# Designing a minibinder for an ABC transporter domain-containing protein from Spiralia

Target: MHRAHGKMMRKLIDENELSTLNLQWWRSQIGFVSQEPILFDATIKENIAYGDTSREVPFDEIQEAAKNANIHDFIISLPQQYETNVGSKGTQLSGGQKQRIAIARALIRNPKVLLLDEATSALDTENERIVQEALDQISKGRTTIVIAHRLSTIQNSDRICVLRRGHIVESGKHDELLTLKGYYYRLAQANK

Starting minibinder: SHFPLSIEDLVGLYKAYKDYLSPEEQEEFIDLMEELEEEPDKEVYDRALELLVKAIRRYYESQ

All structures and effects described here are computed predictions, not experimental measurements.

## The loop and helices of the binder

Q: Is predicted binding lower or higher after L5R, D9Y and E37R?

A: Neither; essentially the same, so the starting design remains the parent, the best so far. Binder Arg5 gives up leucine's packing on target Val113 and Thr143 and sits near the like-charged Arg159. Binder Tyr9 trades a salt bridge with target Lys112 for a hydrogen bond to Gln29, while binder Arg37 keeps target Met9 but leaves His5. Gains and losses may cancel.

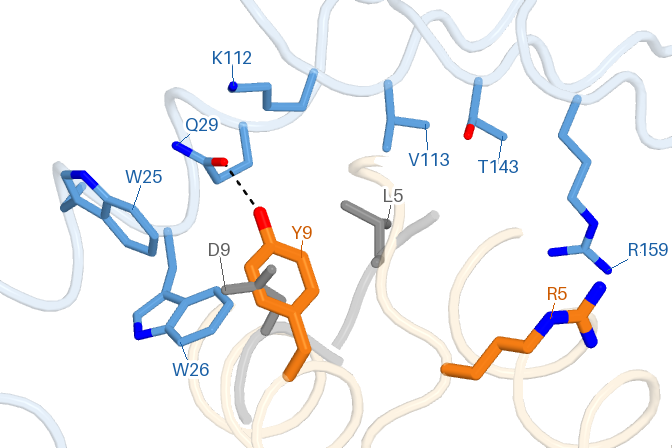
D9Y and L5R near target Trp26, Gln29 and Arg159, with old side chains gray, new ones orange and target residues blue. Here and below, any dashes link polar atoms that lie close in one sampled model; the text follows the consensus of the predictions, so the two can differ.

Q: With G12S, Y17F and Y60I, is modelled binding tightened or loosened?

A: Greatly loosened, by the look of it, and no reliable pose emerges. In the parent, binder Tyr17 lies against target Arg27 and Ile30, binder Tyr60 meets target Phe32, and binder Gly12 hardly reaches the target. Losing a hydroxyl or an aromatic ring could matter, but the edits cannot be separated.

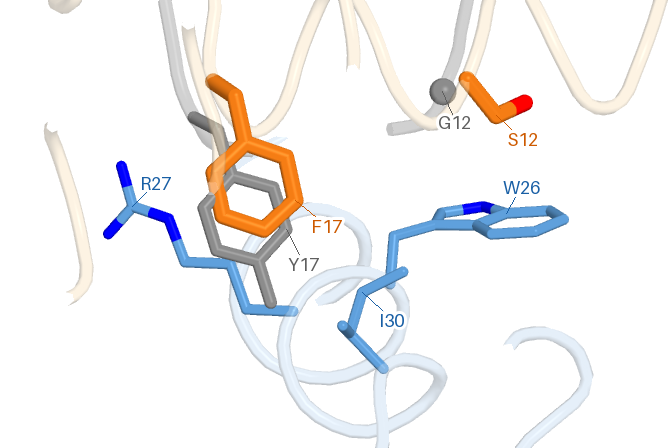
Y17F and G12S beside target Trp26, Arg27 and Ile30.

Q: Is E37V predicted to be harmful or helpful to the complex?

A: Helpful, and this mutant becomes the parent. On the binder's second helix, valine touches target His5 and Met9 just as glutamate did. A small nonpolar group may suit methionine, though unchanged partners explain little. Elsewhere, binder Pro4 gains a backbone hydrogen bond to target Thr143, and binder Asp46 shifts toward target Ile168.

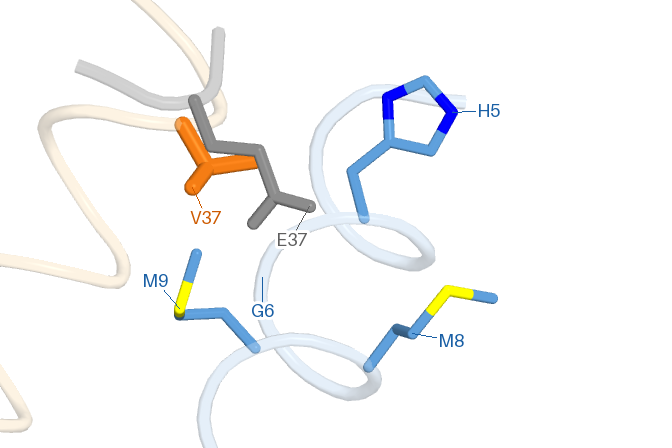
E37V beside target His5, Met8 and Met9.

Q: Is computed binding lower or higher after E8P, Y14K and E34P?

A: Much lower, with no dependable pose. The edits remove binder Tyr14, which rests on target Ile13, and binder Glu34, which pairs with target Arg10. Binder Glu8 only grazes the target, but positions 8 and 34 both lie in helices, which proline tends to disrupt. Damage to the fold is plausible.

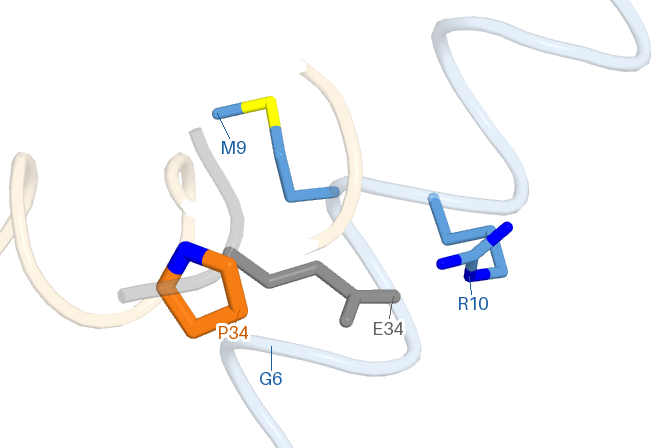
E34P, overlaid on the parent's pose, near target Gly6, Met9 and Arg10.

## The target's strands and their surroundings

Q: With L49A, is predicted binding tightened or loosened?

A: Loosened sharply, it appears. Leu49, on the binder's third helix, packs against target Ile168, which alanine can scarcely reach. This lone edit suggests that the hydrophobic strand surface needs a side chain long enough to cover it.

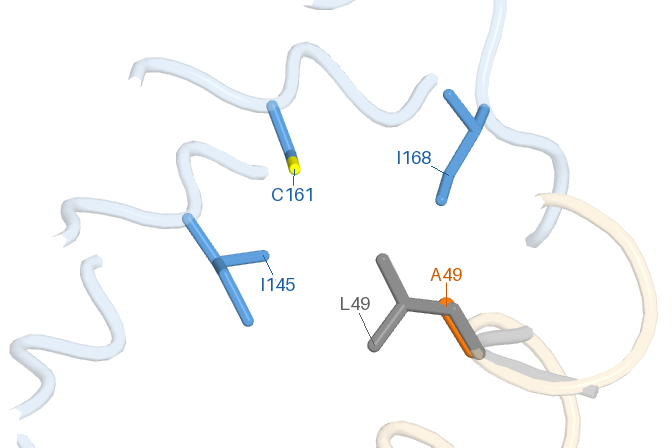
L49A facing target Ile145, Cys161 and Ile168.

Q: Are G12S, D31E and D46N harmful or helpful to the modelled complex?

A: Harmful. Binder Ser12 now touches target Trp26, and binder Asn46 retains the contact with target Ile168. The longer binder Glu31, however, loses aspartate's salt bridge to target Arg10. That may contribute, since charge pairing depends on geometry as well as sign.

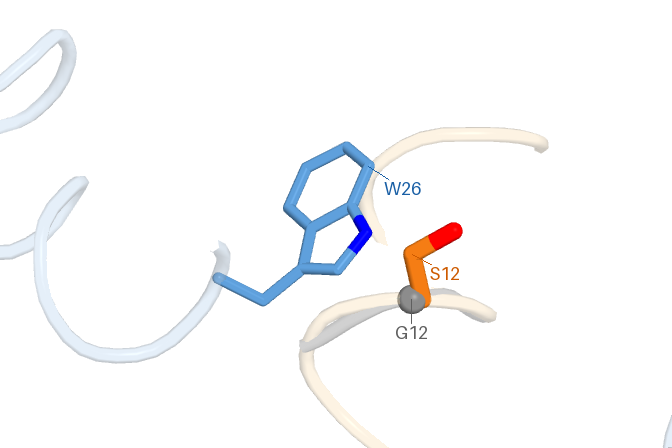
G12S next to target Trp26.

Q: Is binding expected to be lower or higher after L5F?

A: Lower. In the binder's N-terminal loop, Leu5 rests on target Thr143, whereas phenylalanine meets Val113 instead. Binder Pro4 loses its backbone hydrogen bond to target Thr143, and binder Asp9 its salt bridge to target Lys112. The rigid ring may displace the loop.

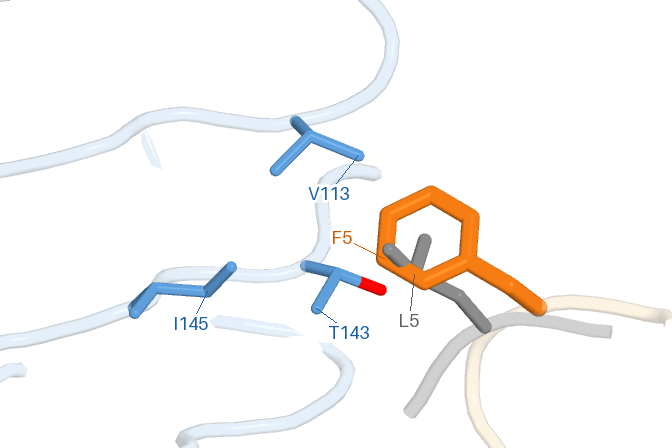
L5F among target Val113, Thr143 and Ile145.

Q: With P4L, L13F and V37E, is computed binding tightened or loosened?

A: Tightened, by the look of it, and all these edits pass into the new parent. Binder Leu4 spreads across target Thr143, Ile145, Arg159 and Cys161, a wider patch than proline covered, and keeps a backbone hydrogen bond to Arg159. On the first helix, binder Phe13 adds target Gln29 to leucine's partners, Trp26 and Ile30.

Binder Glu37 returns, now touching target Met8 and Met9 and hydrogen bonding to the Met9 backbone. Since valine earlier outperformed glutamate, fuller packing at positions 4 and 13 is the likelier source of the gain, though no edit is isolated.

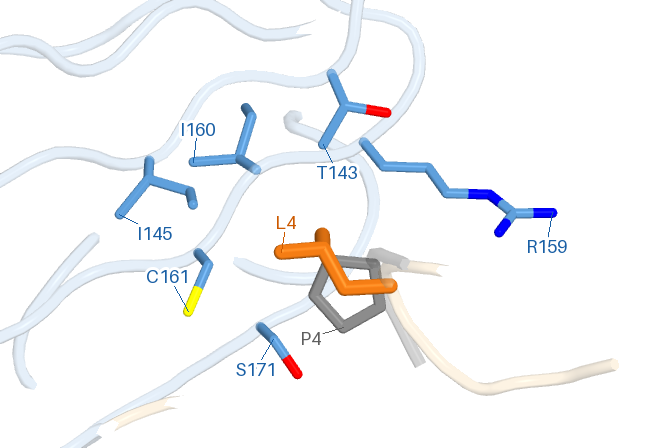
P4L against target Thr143, Ile145, Arg159 and Cys161.

Q: Are D9N, E34N and D46E predicted to be harmful or helpful?

A: Harmful. Binder Asn9 and Glu46 keep the existing contacts with target Trp26 and Ile168, respectively. Neutral binder Asn34 cannot form a salt bridge with target Arg10 and touches Gly6 instead. Binder Asp31 also loses Arg10, and binder Ile30 and Met33 leave target Ile13, suggesting a less secure second helix.

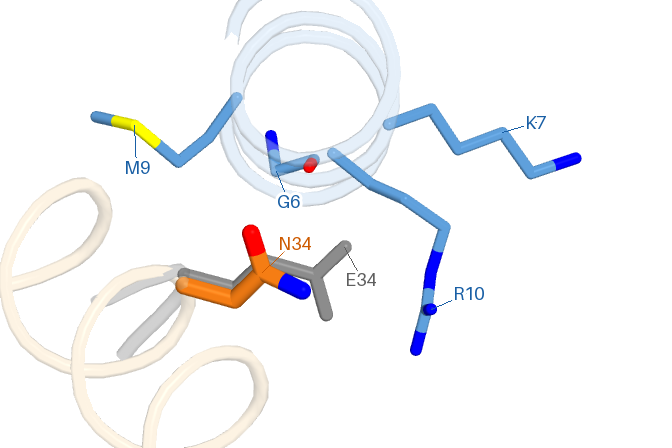
E34N near target Gly6, Met9 and Arg10.

## Around target Trp26 and the neighboring strands

Q: Is modelled binding lower or higher after D9Q?

A: Neither; about the same, and the parent stays. Binder Gln9 lies against target Trp26 as aspartate did, although binder Ala16 loses touch with that ring. A negative charge seems unnecessary at position 9.

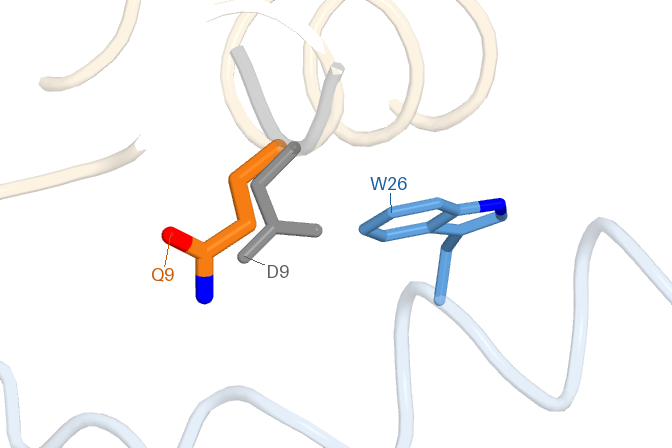
D9Q beside target Trp26.

Q: With V53F, is predicted binding tightened or loosened?

A: Greatly loosened, it seems. Val53, on the binder's third helix, nestles among target Leu115, Ile145 and Leu163. Phenylalanine retains only Leu115, while binder Phe3 loses its backbone hydrogen bond to target Arg159 and binder Asp46 leaves target Ile168. The ring is probably too large for this site and pushes the binder away.

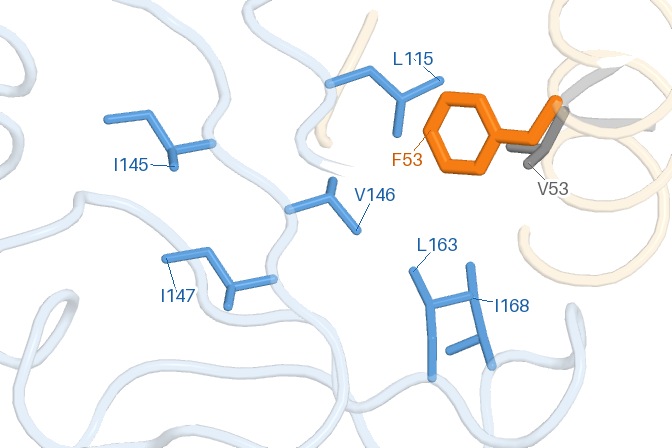
V53F facing target Leu115, Ile145 and Leu163.

Q: Is A16W harmful or helpful to the computed complex?

A: Very harmful. Binder Ala16 sits against target Trp26 and makes a backbone hydrogen bond to Arg27. Tryptophan touches target Leu23 and Arg27 but loses that bond, and binder Tyr17 and Tyr59 both part from Arg27. Its bulk apparently prevents the close approach that alanine allows.

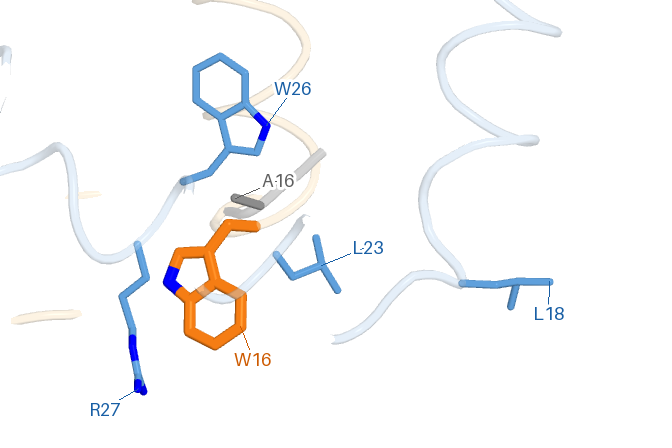
A16W among target Leu23, Trp26 and Arg27.

Q: Is binding predicted to be lower or higher after L4P, E8K and F13L?

A: Lower. Binder Pro4 holds only target Thr143, giving up the wider strand patch and the hydrogen bond to Arg159. Binder Leu13 no longer reaches target Gln29. Binder position 8 only brushes target Trp26 with either charge, so this reversal supports the value of Leu4 and Phe13 together, without separating them.

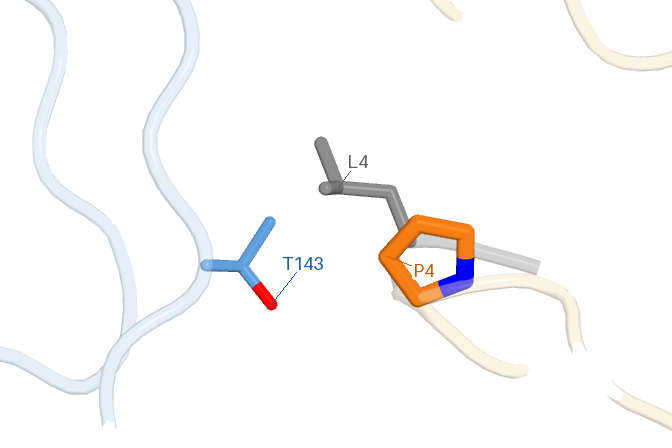
L4P near target Thr143, with the parent overlaid on the mutant's pose.

## The target's helices and the binder's C-terminal end

Q: With Y14H, M33L and E37L, is modelled binding tightened or loosened?

A: Markedly loosened, by the look of it. Binder Tyr14 and Met33 both cover target Ile13; His14 makes no stable contact, and Leu33 keeps only target Met9. Binder Leu37 touches target His5 and Met9 but cannot supply glutamate's hydrogen bond. Because valine worked at position 37, uncovering the hydrophobic Ile13 is the more persuasive explanation.

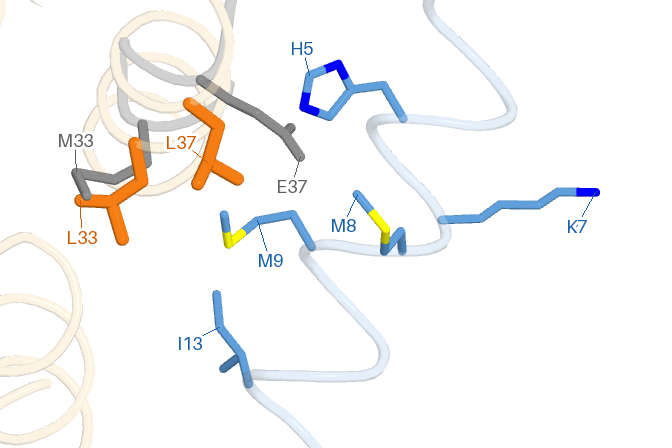
E37L and M33L near target His5, Met9 and Ile13.

Q: Are D9M, Y17E and Y59E expected to be harmful or helpful?

A: Strongly harmful. Binder Met9 still meets target Trp26. Binder Glu59 gains a salt bridge to target Arg27, but binder Glu17 hardly reaches that arginine and loses target Ile30. Both tyrosines packed against Arg27, and charge pairing seems a poor substitute for their broad aromatic surfaces.

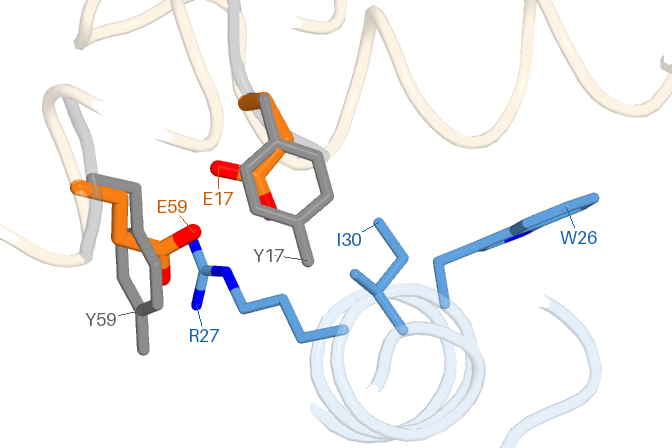
Y17E and Y59E around target Arg27 and Ile30.

Q: Is computed binding lower or higher after F3Y, R57K and Y59W?

A: Neither; essentially unchanged, so the parent is kept. Binder Tyr3 preserves the backbone hydrogen bond to target Arg159. Binder Lys57 maintains the salt bridge to target Asp117 and the contact with Ile147, and adds Phe32. Binder Trp59 still lies against target Arg27. Each replacement conserves the chemistry, which probably explains the tolerance.

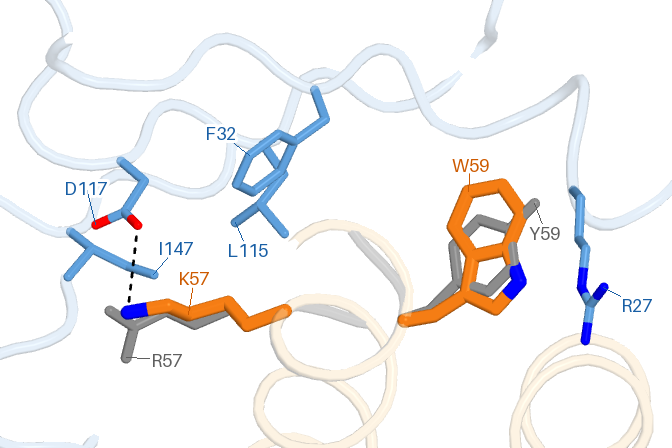
R57K and Y59W beside target Arg27, Phe32, Asp117 and Ile147.

## What the target wants from a binder

The best design is the P4L, L13F, V37E mutant. It differs from the start only by P4L and L13F, and is predicted to bind better, with a confidently modelled interface.

Final minibinder: SHFLLSIEDLVGFYKAYKDYLSPEEQEEFIDLMEELEEEPDKEVYDRALELLVKAIRRYYESQ

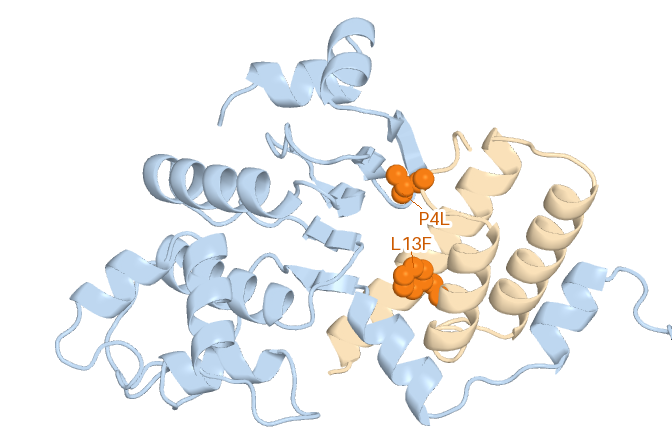
The whole final complex, with the target pale blue, the binder pale orange and side chains that differ from the start as orange spheres.

Along the target's strands, the predictions favor well-fitted aliphatic side chains: binder Leu4 over target Ile145 and Cys161, binder Leu49 on target Ile168, and compact binder Val53 among target Leu115, Ile145 and Leu163. Around target Trp26, Arg27 and Ile30, they favor a small binder residue at 16 and aromatics at 13, 17 and 59.

They also favor keeping binder Tyr14 and Met33 over target Ile13, binder Asp31 and Glu34 beside target Arg10, and a positive residue at binder position 57 opposite target Asp117. These preferences, like those for Leu4 and the aromatics, rest on combined edits and are less certain. Binder positions 9 and 37 appear more flexible.

The predictions argue against large rings at binder positions 5, 16 and 53, and against shrinking Leu49. More tentatively, they warn against prolines within the helices and against replacing the aromatics around target Arg27 with acids.